Client: The target is the protein with UniProt accession Q9LMT1: MLEKESDLTAMEKPNNKHAADSFSSEDLVSPVKKAKKSEEVSGGGEAVAAVGNREAEEDKPSFVSEEKKEFLVEADVAEDKGARHTMEDVWVVLPDASLDFPGTLRCAHFAIYDGHGGRLAAEFAKKHLHLNVLSAGLPRELLDVKVAKKAILEGFRKTDELLLQKSVSGGWQDGATAVCVWILDQKVFVANIGDAKAVLARSSTTNELGNHTEAGNPLKAIVLTREHKAIYPQERSRIQKSGGVISSNGRLQGRLEVSRAFGDRHFKKFGVSATPDIHAFELTERENFMILGCDGLWEVFGPSDAVGFVQKLLKEGLHVSTVSRRLVKEAVKERRCKDNCTAIVIVFKRV

The starting nanobody, numbered sequentially along its chain, is: QVQLVESGGGLVQAGGSLRLSCAASGFTFSRYAMGWYRQAPGKQRELVAYIYSKGSTRYGDSVKGRFTISRGNAKNTVYLQMNSLSVEDTAVYYCAAEVTTEDSETGWYYTEDYWGQGTQVTVSS

Consultant: All structures and outcomes here are computed predictions, not laboratory measurements.

Client: What does Y50A+S62F+D113Y do to the binder?

Consultant: It is expected to enhance affinity and becomes the current lead. The starting nanobody has no reliable placement, whereas this variant rests Tyr113, in CDR3, against target Ser304. Ala50 in CDR2 and framework Phe62 make no lasting contact. The aromatic ring may supply useful packing, but its contribution isn't isolated.

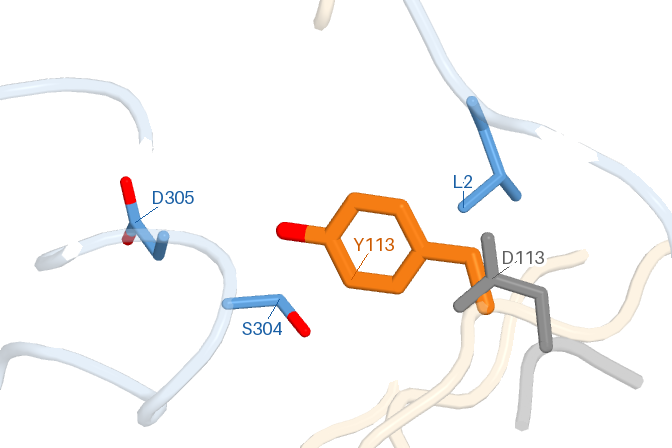
D113Y is shown near target Ser304 and Asp305, with the old side chain gray, the new one orange and target residues blue. The close-ups each come from a single predicted structure, whose polar contacts are dashed; the discussion ignores those that don't recur across predictions.

Client: How about Y32T+T111M?

Consultant: This variant is predicted to bind more weakly, with no dependable pose. In the current lead, CDR1's Tyr32 only grazes target Glu12, but CDR3's Thr111 pairs backbones with target Ala221, packs against Pro303 and hydrogen-bonds to Ser304. Threonine favors extended strands, so methionine may disturb that arrangement, though either substitution could be responsible.

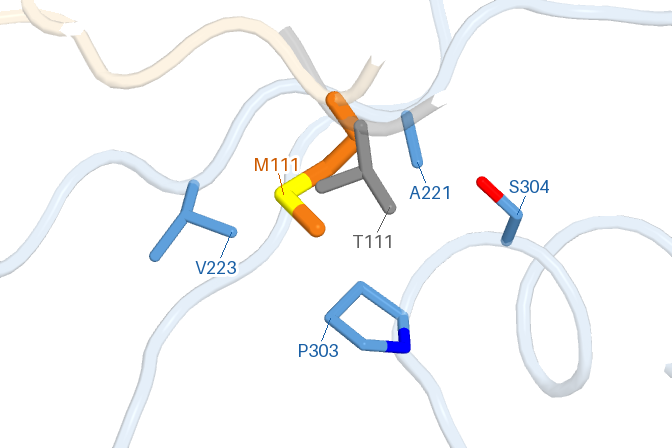
T111M is shown with target Ala221, Pro303 and Ser304.

Client: And T101K+E105A, both in CDR3?

Consultant: Tighter binding is predicted, so both carry forward. The pose shifts, but neither position holds a steady contact before or after, so the contacts don't explain the gain.

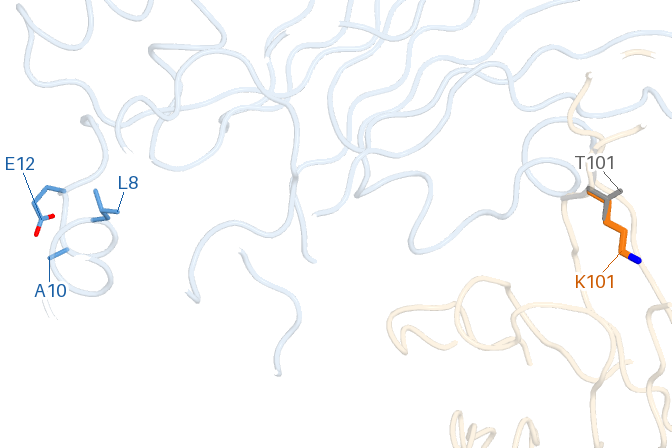
T101K appears near target Leu8, Ala10 and Glu12.

Client: What happens with T100E+A105E+T106M+W108F?

Consultant: These CDR3 substitutions are expected to reduce affinity. Glu100 gains a salt bridge to target Lys197, Met106 a backbone hydrogen bond to target His279, and Phe108 still lies against target Ile222 and Phe281. However, the binder moves, and its Glu98 loses contacts with target Gly302 and Asp305. Such losses may outweigh the additions.

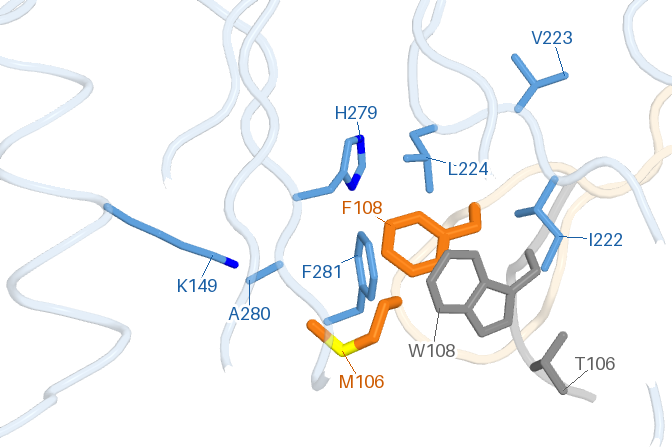
W108F+T106M is shown with target Ile222, Leu224, His279 and Phe281.

Client: What about W108F alone?

Consultant: It is predicted to bind far more weakly, and its placement becomes uncertain. Binder Trp108 covers a hydrophobic patch formed by target Leu200, Ile222 and Phe281. In this background, the smaller ring probably can't anchor the loop as well.

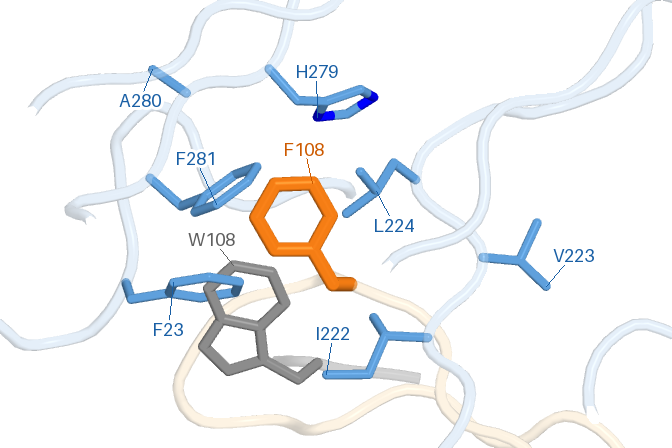
W108F appears beside target Ile222, Leu224 and Phe281.

Client: And F27S+W108F?

Consultant: A large drop in affinity is expected, again without a reliable pose. Phe27 in CDR1 has no stable target contact, and serine there apparently doesn't compensate for losing the tryptophan's packing.

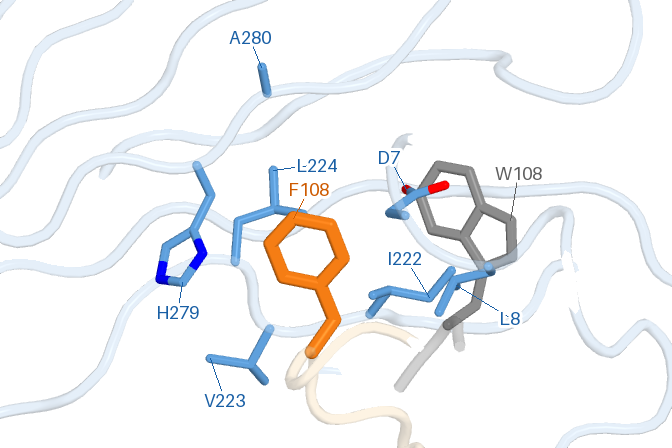
W108F is shown near target Ile222, Leu224 and His279, with the old binder laid onto the new pose.

Client: How does T100E+A105E+Y109W fare?

Consultant: Predicted affinity is about the same, so the current lead stays. Glu100 forms salt bridges with target Lys197 and Arg226, while Glu105 finds no partner. Trp109 keeps the tyrosine's backbone pairing with target Val223 and adds packing against Asn16 and Arg226. Losses elsewhere, including binder Arg31's contact with target Tyr232, may cancel these gains.

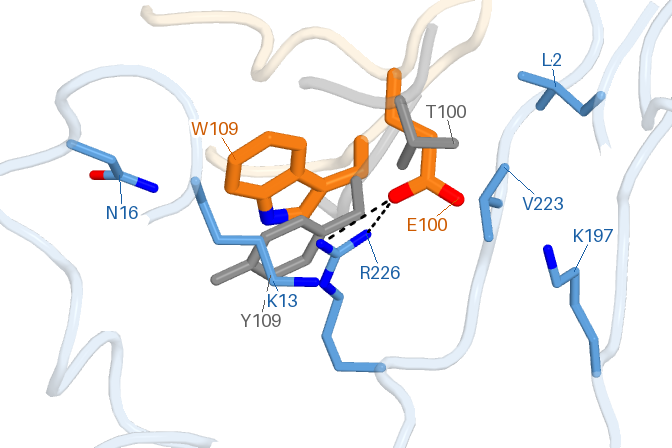
Y109W+T100E is shown with target Lys197, Val223 and Arg226, with the old binder overlaid on the new pose.

Client: What about F27S+T100E+A105E+W108F?

Consultant: This variant is predicted to bind far more tightly and becomes the current lead. In a different pose, Glu105 forms salt bridges with target Arg202 and Arg286, where alanine had no contact. Phe108 settles against target Ile222, Leu224 and His279, while Ser27 and Glu100 have no steady partners.

Since F27S+W108F fares poorly without the two glutamates, that pair makes the difference here, plausibly through Glu105's bridges. Yet both also appear in variants that bring no gain, so their benefit seems to depend on the combination.

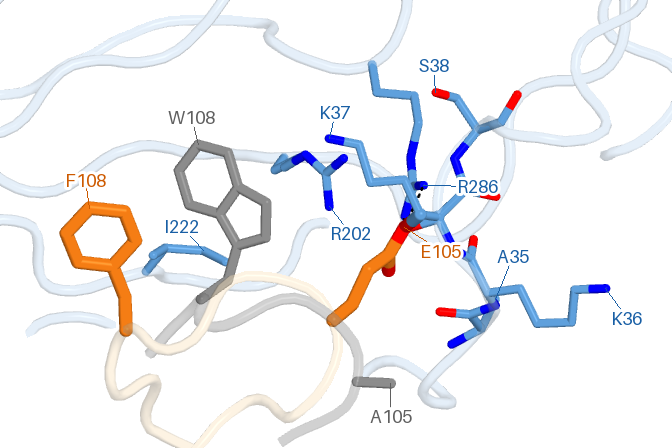
W108F+A105E appears with target Arg202, Ile222 and Arg286, with the old binder superimposed on the new pose.

Client: What does R31S+K101T+Y109W do?

Consultant: It is expected to reduce affinity slightly. Ser31 removes a CDR1 positive charge near target Lys229, Thr101 stays out of contact, and Trp109 adds packing against target Val223 and Arg226. But the shifted pose brings binder Lys54 near Lys229 instead and takes binder Tyr32 off target Gly302, which may offset any benefit.

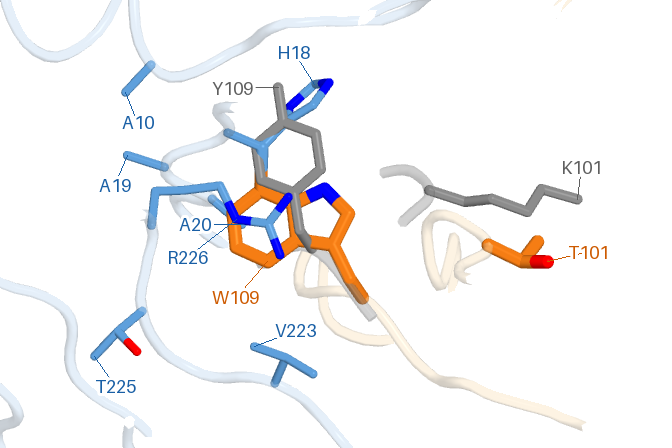
Y109W+K101T is shown with target Val223, Thr225 and Arg226.

Client: And S104Q+E105Q in CDR3?

Consultant: Essentially unchanged affinity is predicted, and the variant isn't kept. Neither glutamine holds onto the target, and the salt bridges to target Arg202, Arg286 and Lys220 disappear. A new one between binder Lys54 and target Asp195 may compensate, so Glu105's bridges don't appear indispensable.

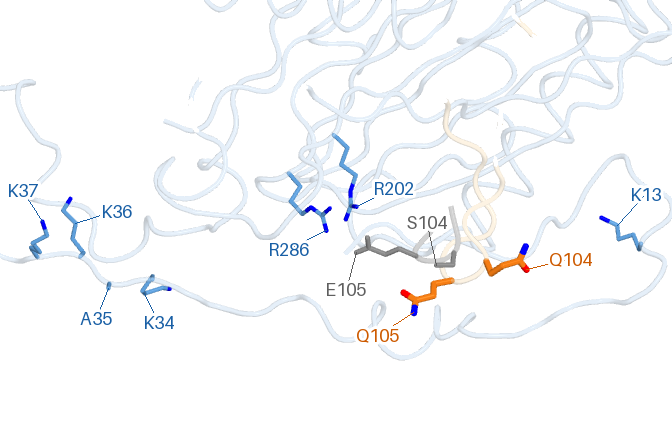
E105Q+S104Q appears with target Arg202 and Arg286.

Client: How about R31S+G35S+K101V?

Consultant: Much weaker binding is predicted, with no trustworthy pose. Neither Gly35 in CDR1 nor Lys101 steadily touches the target, so lost contacts offer little explanation. A side chain at position 35 might disturb the nanobody's own packing.

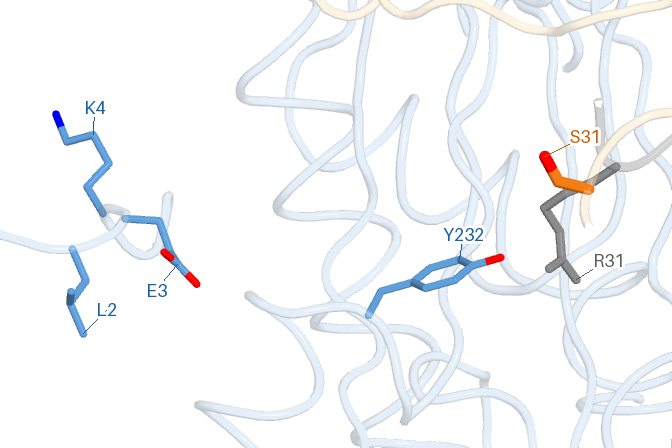
R31S is shown near target Glu3, Lys4 and Tyr232.

Client: What comes of R31D+K101V?

Consultant: The pair is expected to reduce affinity a little. Asp31 removes the like-charge approach to target Lys229 but forms no salt bridge, and Val101 makes no contact. Binder Lys54 again moves near Lys229, so the repulsion may simply be relocated.

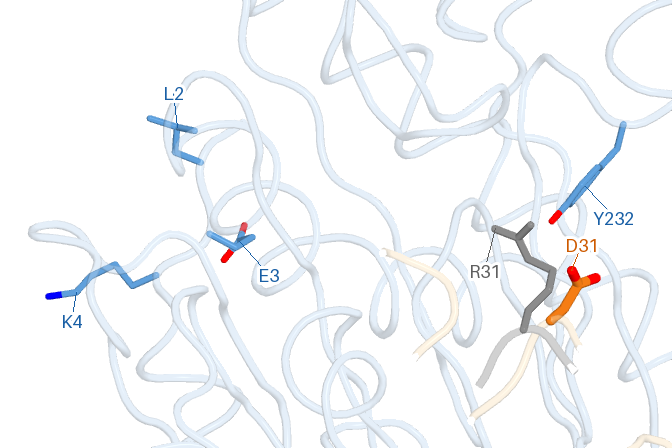
R31D is shown near target Glu3, Lys4 and Tyr232.

Client: And R31S+A33V+K101V?

Consultant: This variant is predicted to bind far more weakly and can't be placed with confidence. Ala33 in CDR1 has no lasting target contact to lose. The branched valine could crowd the neighboring loops, though that is only an inference.

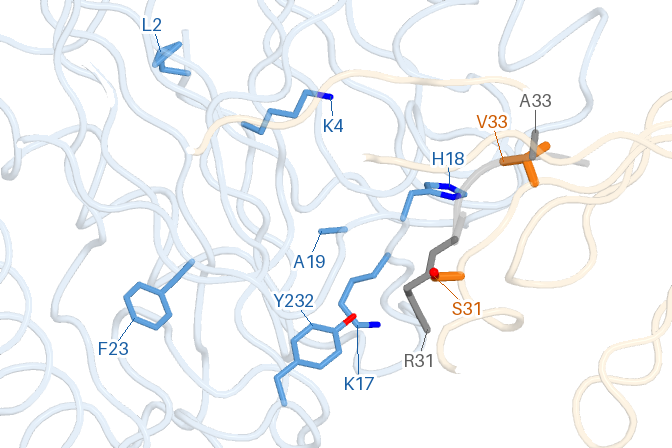
R31S+A33V appears with target Lys17, Phe23 and Tyr232.

Client: What about T28I+R31S+K101V?

Consultant: It is expected to enhance affinity slightly and becomes the current lead. None of the new side chains engages the target steadily. Binder Tyr52 gains a hydrogen bond to target Val300's backbone and packing against Phe301, but so it does in some rejected variants, leaving the gain unexplained. Because R31S+K101V is tolerated here, G35S and A33V look like the liabilities in the related variants.

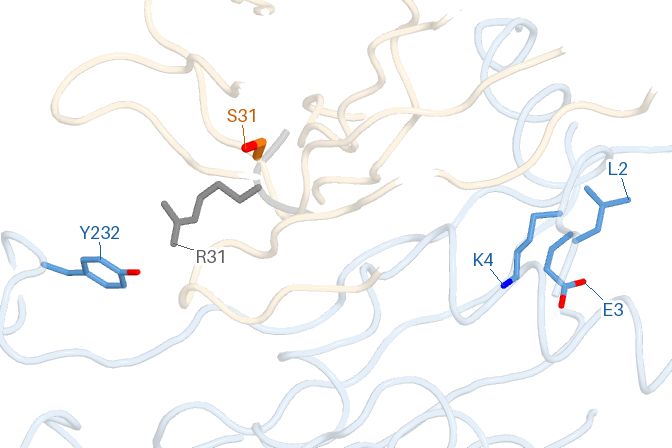
R31S is drawn with target Leu2, Glu3 and Tyr232.

Client: How does E100T+T106L+Y109E fare?

Consultant: A large loss of affinity is predicted. Glu109 preserves the backbone pairing with target Val223, and Thr100 has no steady partner. Position 106 trades light contact with target Arg202 and Ile222 for light contact near the target's N-terminus, and binder Glu105 loses its salt bridges. A displaced CDR3 could explain the loss, but no single substitution can be blamed.

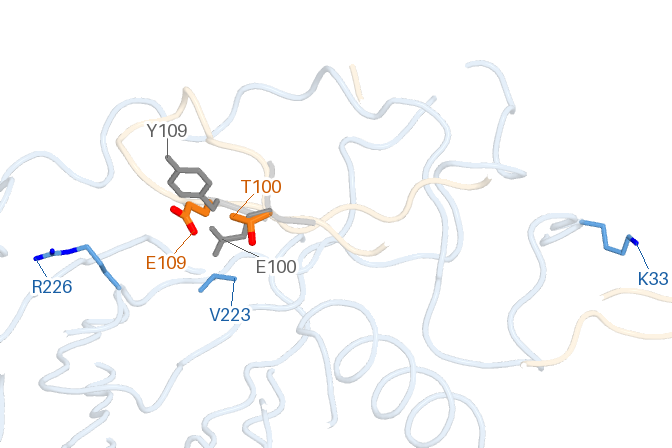
Y109E+E100T is shown with target Lys33, Val223 and Arg226.

Client: And V101T+S104E+T106R?

Consultant: This set is expected to reduce affinity sharply. Thr101 and Glu104 make no stable contact, while Arg106 puts a positive charge beside target Arg202. Binder Asp103 loses its salt bridge to target Lys220, and Glu105 its bridges to Arg202 and Arg286. Repulsion plausibly pushes the loop off this basic patch.

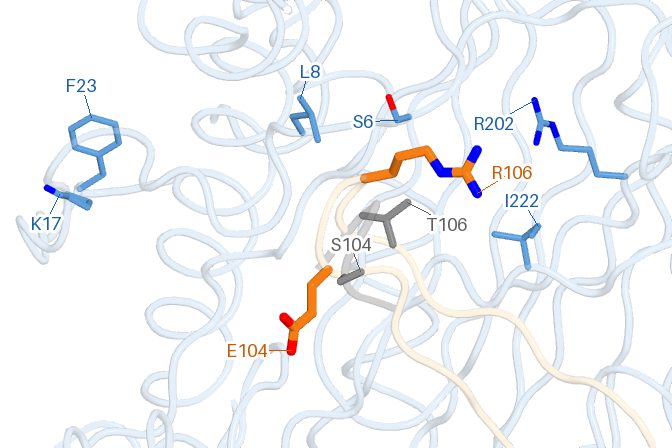
T106R+S104E appears with target Ser6, Arg202 and Ile222.

Client: What does F29E+G60A do?

Consultant: The variant is predicted to bind slightly more tightly and takes over as the current lead. Glu29 in CDR1 brushes target Lys13, where phenylalanine had no steady contact, and framework Ala60 makes none. Charge attraction may help, but such a faint contact is thin evidence.

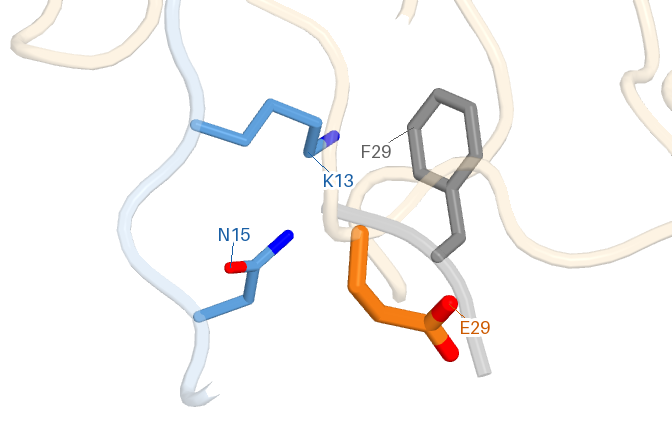
F29E is shown near target Lys13 and Asn15.

Client: How about E29F+A60G+Y109T?

Consultant: Weaker binding is expected. Thr109 keeps the backbone hydrogen bond with target Val223 but lacks the tyrosine's packing against Lys17 and Arg226, and binder Glu98 loses a hydrogen bond to target Ser304. The ring probably helps, though this variant also undoes the previous favorable pair.

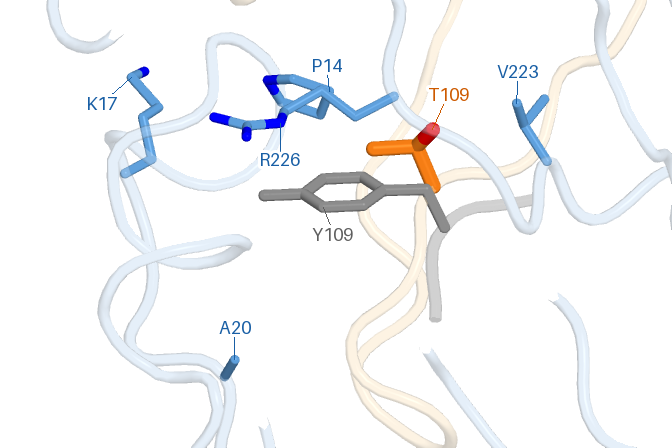
Y109T appears with target Lys17, Val223 and Arg226.

Client: And E100Q alone?

Consultant: It is expected to reduce affinity. In the current lead, Glu100 forms a salt bridge with target Arg226, whereas the similarly sized but neutral glutamine rests against target Pro14. The charge therefore seems to matter here, even though binder Glu29 gains a bridge to target Lys13 as the pose shifts.

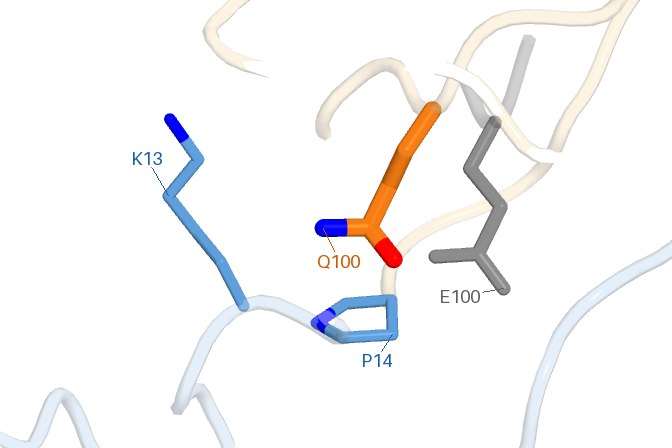
E100Q is shown near target Lys13 and Pro14, with the old binder laid onto the new pose.

Client: Which design is best overall?

Consultant: The one carrying F27S+T28I+F29E+R31S+Y50A+G60A+S62F+T100E+T101V+W108F+D113Y. It is predicted to bind far more tightly than the start, with a confidently modelled interface. Its sequence is: QVQLVESGGGLVQAGGSLRLSCAASGSIESSYAMGWYRQAPGKQRELVAAIYSKGSTRYADFVKGRFTISRGNAKNTVYLQMNSLSVEDTAVYYCAAEVEVEDSETGFYYTEYYWGQGTQVTVSS

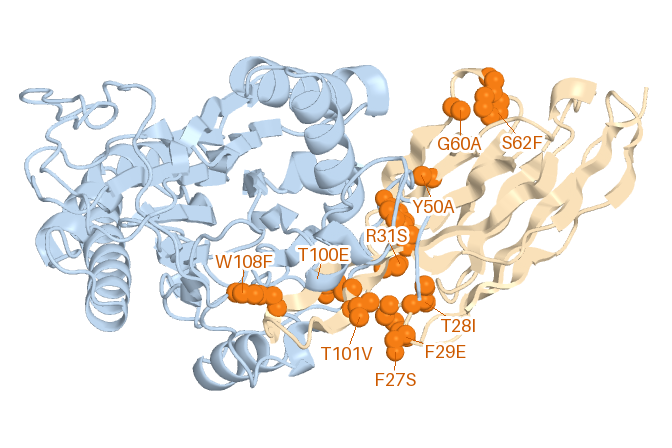
The final complex shows the target in pale blue and the binder in pale orange, with side chains that differ from the start as orange spheres.

Client: What does this target want from a binder?

Consultant: The predictions favor a CDR3 that pairs with a target strand, through backbone hydrogen bonds from Tyr109 to target Val223 and from Thr111 to target Ala221. Aromatic side chains suit this stretch: Phe108 covers target Ile222, Leu224 and His279, Tyr109 meets target Lys17 and Arg226, and Tyr110 meets target Lys220 and Ile222.

They also favor acidic residues facing the target's basic ones: binder Glu100 with Arg226, Asp103 with Lys220, and the more replaceable Glu105 with Arg202 and Arg286. Binder Glu98 and Thr111 supply hydrogen bonds to target Ser304, with Tyr113 packed alongside. In CDR2, Tyr52 hydrogen-bonds to target Val300 and Arg335, and Arg58 pairs with target Glu330.

The predictions argue against making Glu100 neutral and, less directly, against a positive or bulky residue at binder position 106, larger residues at 33 or 35, losing the ring at 109, and replacing Tyr32 and Thr111 together. They favor phenylalanine over tryptophan at 108 only alongside F27S+T100E+A105E, so those substitutions are best kept as a set.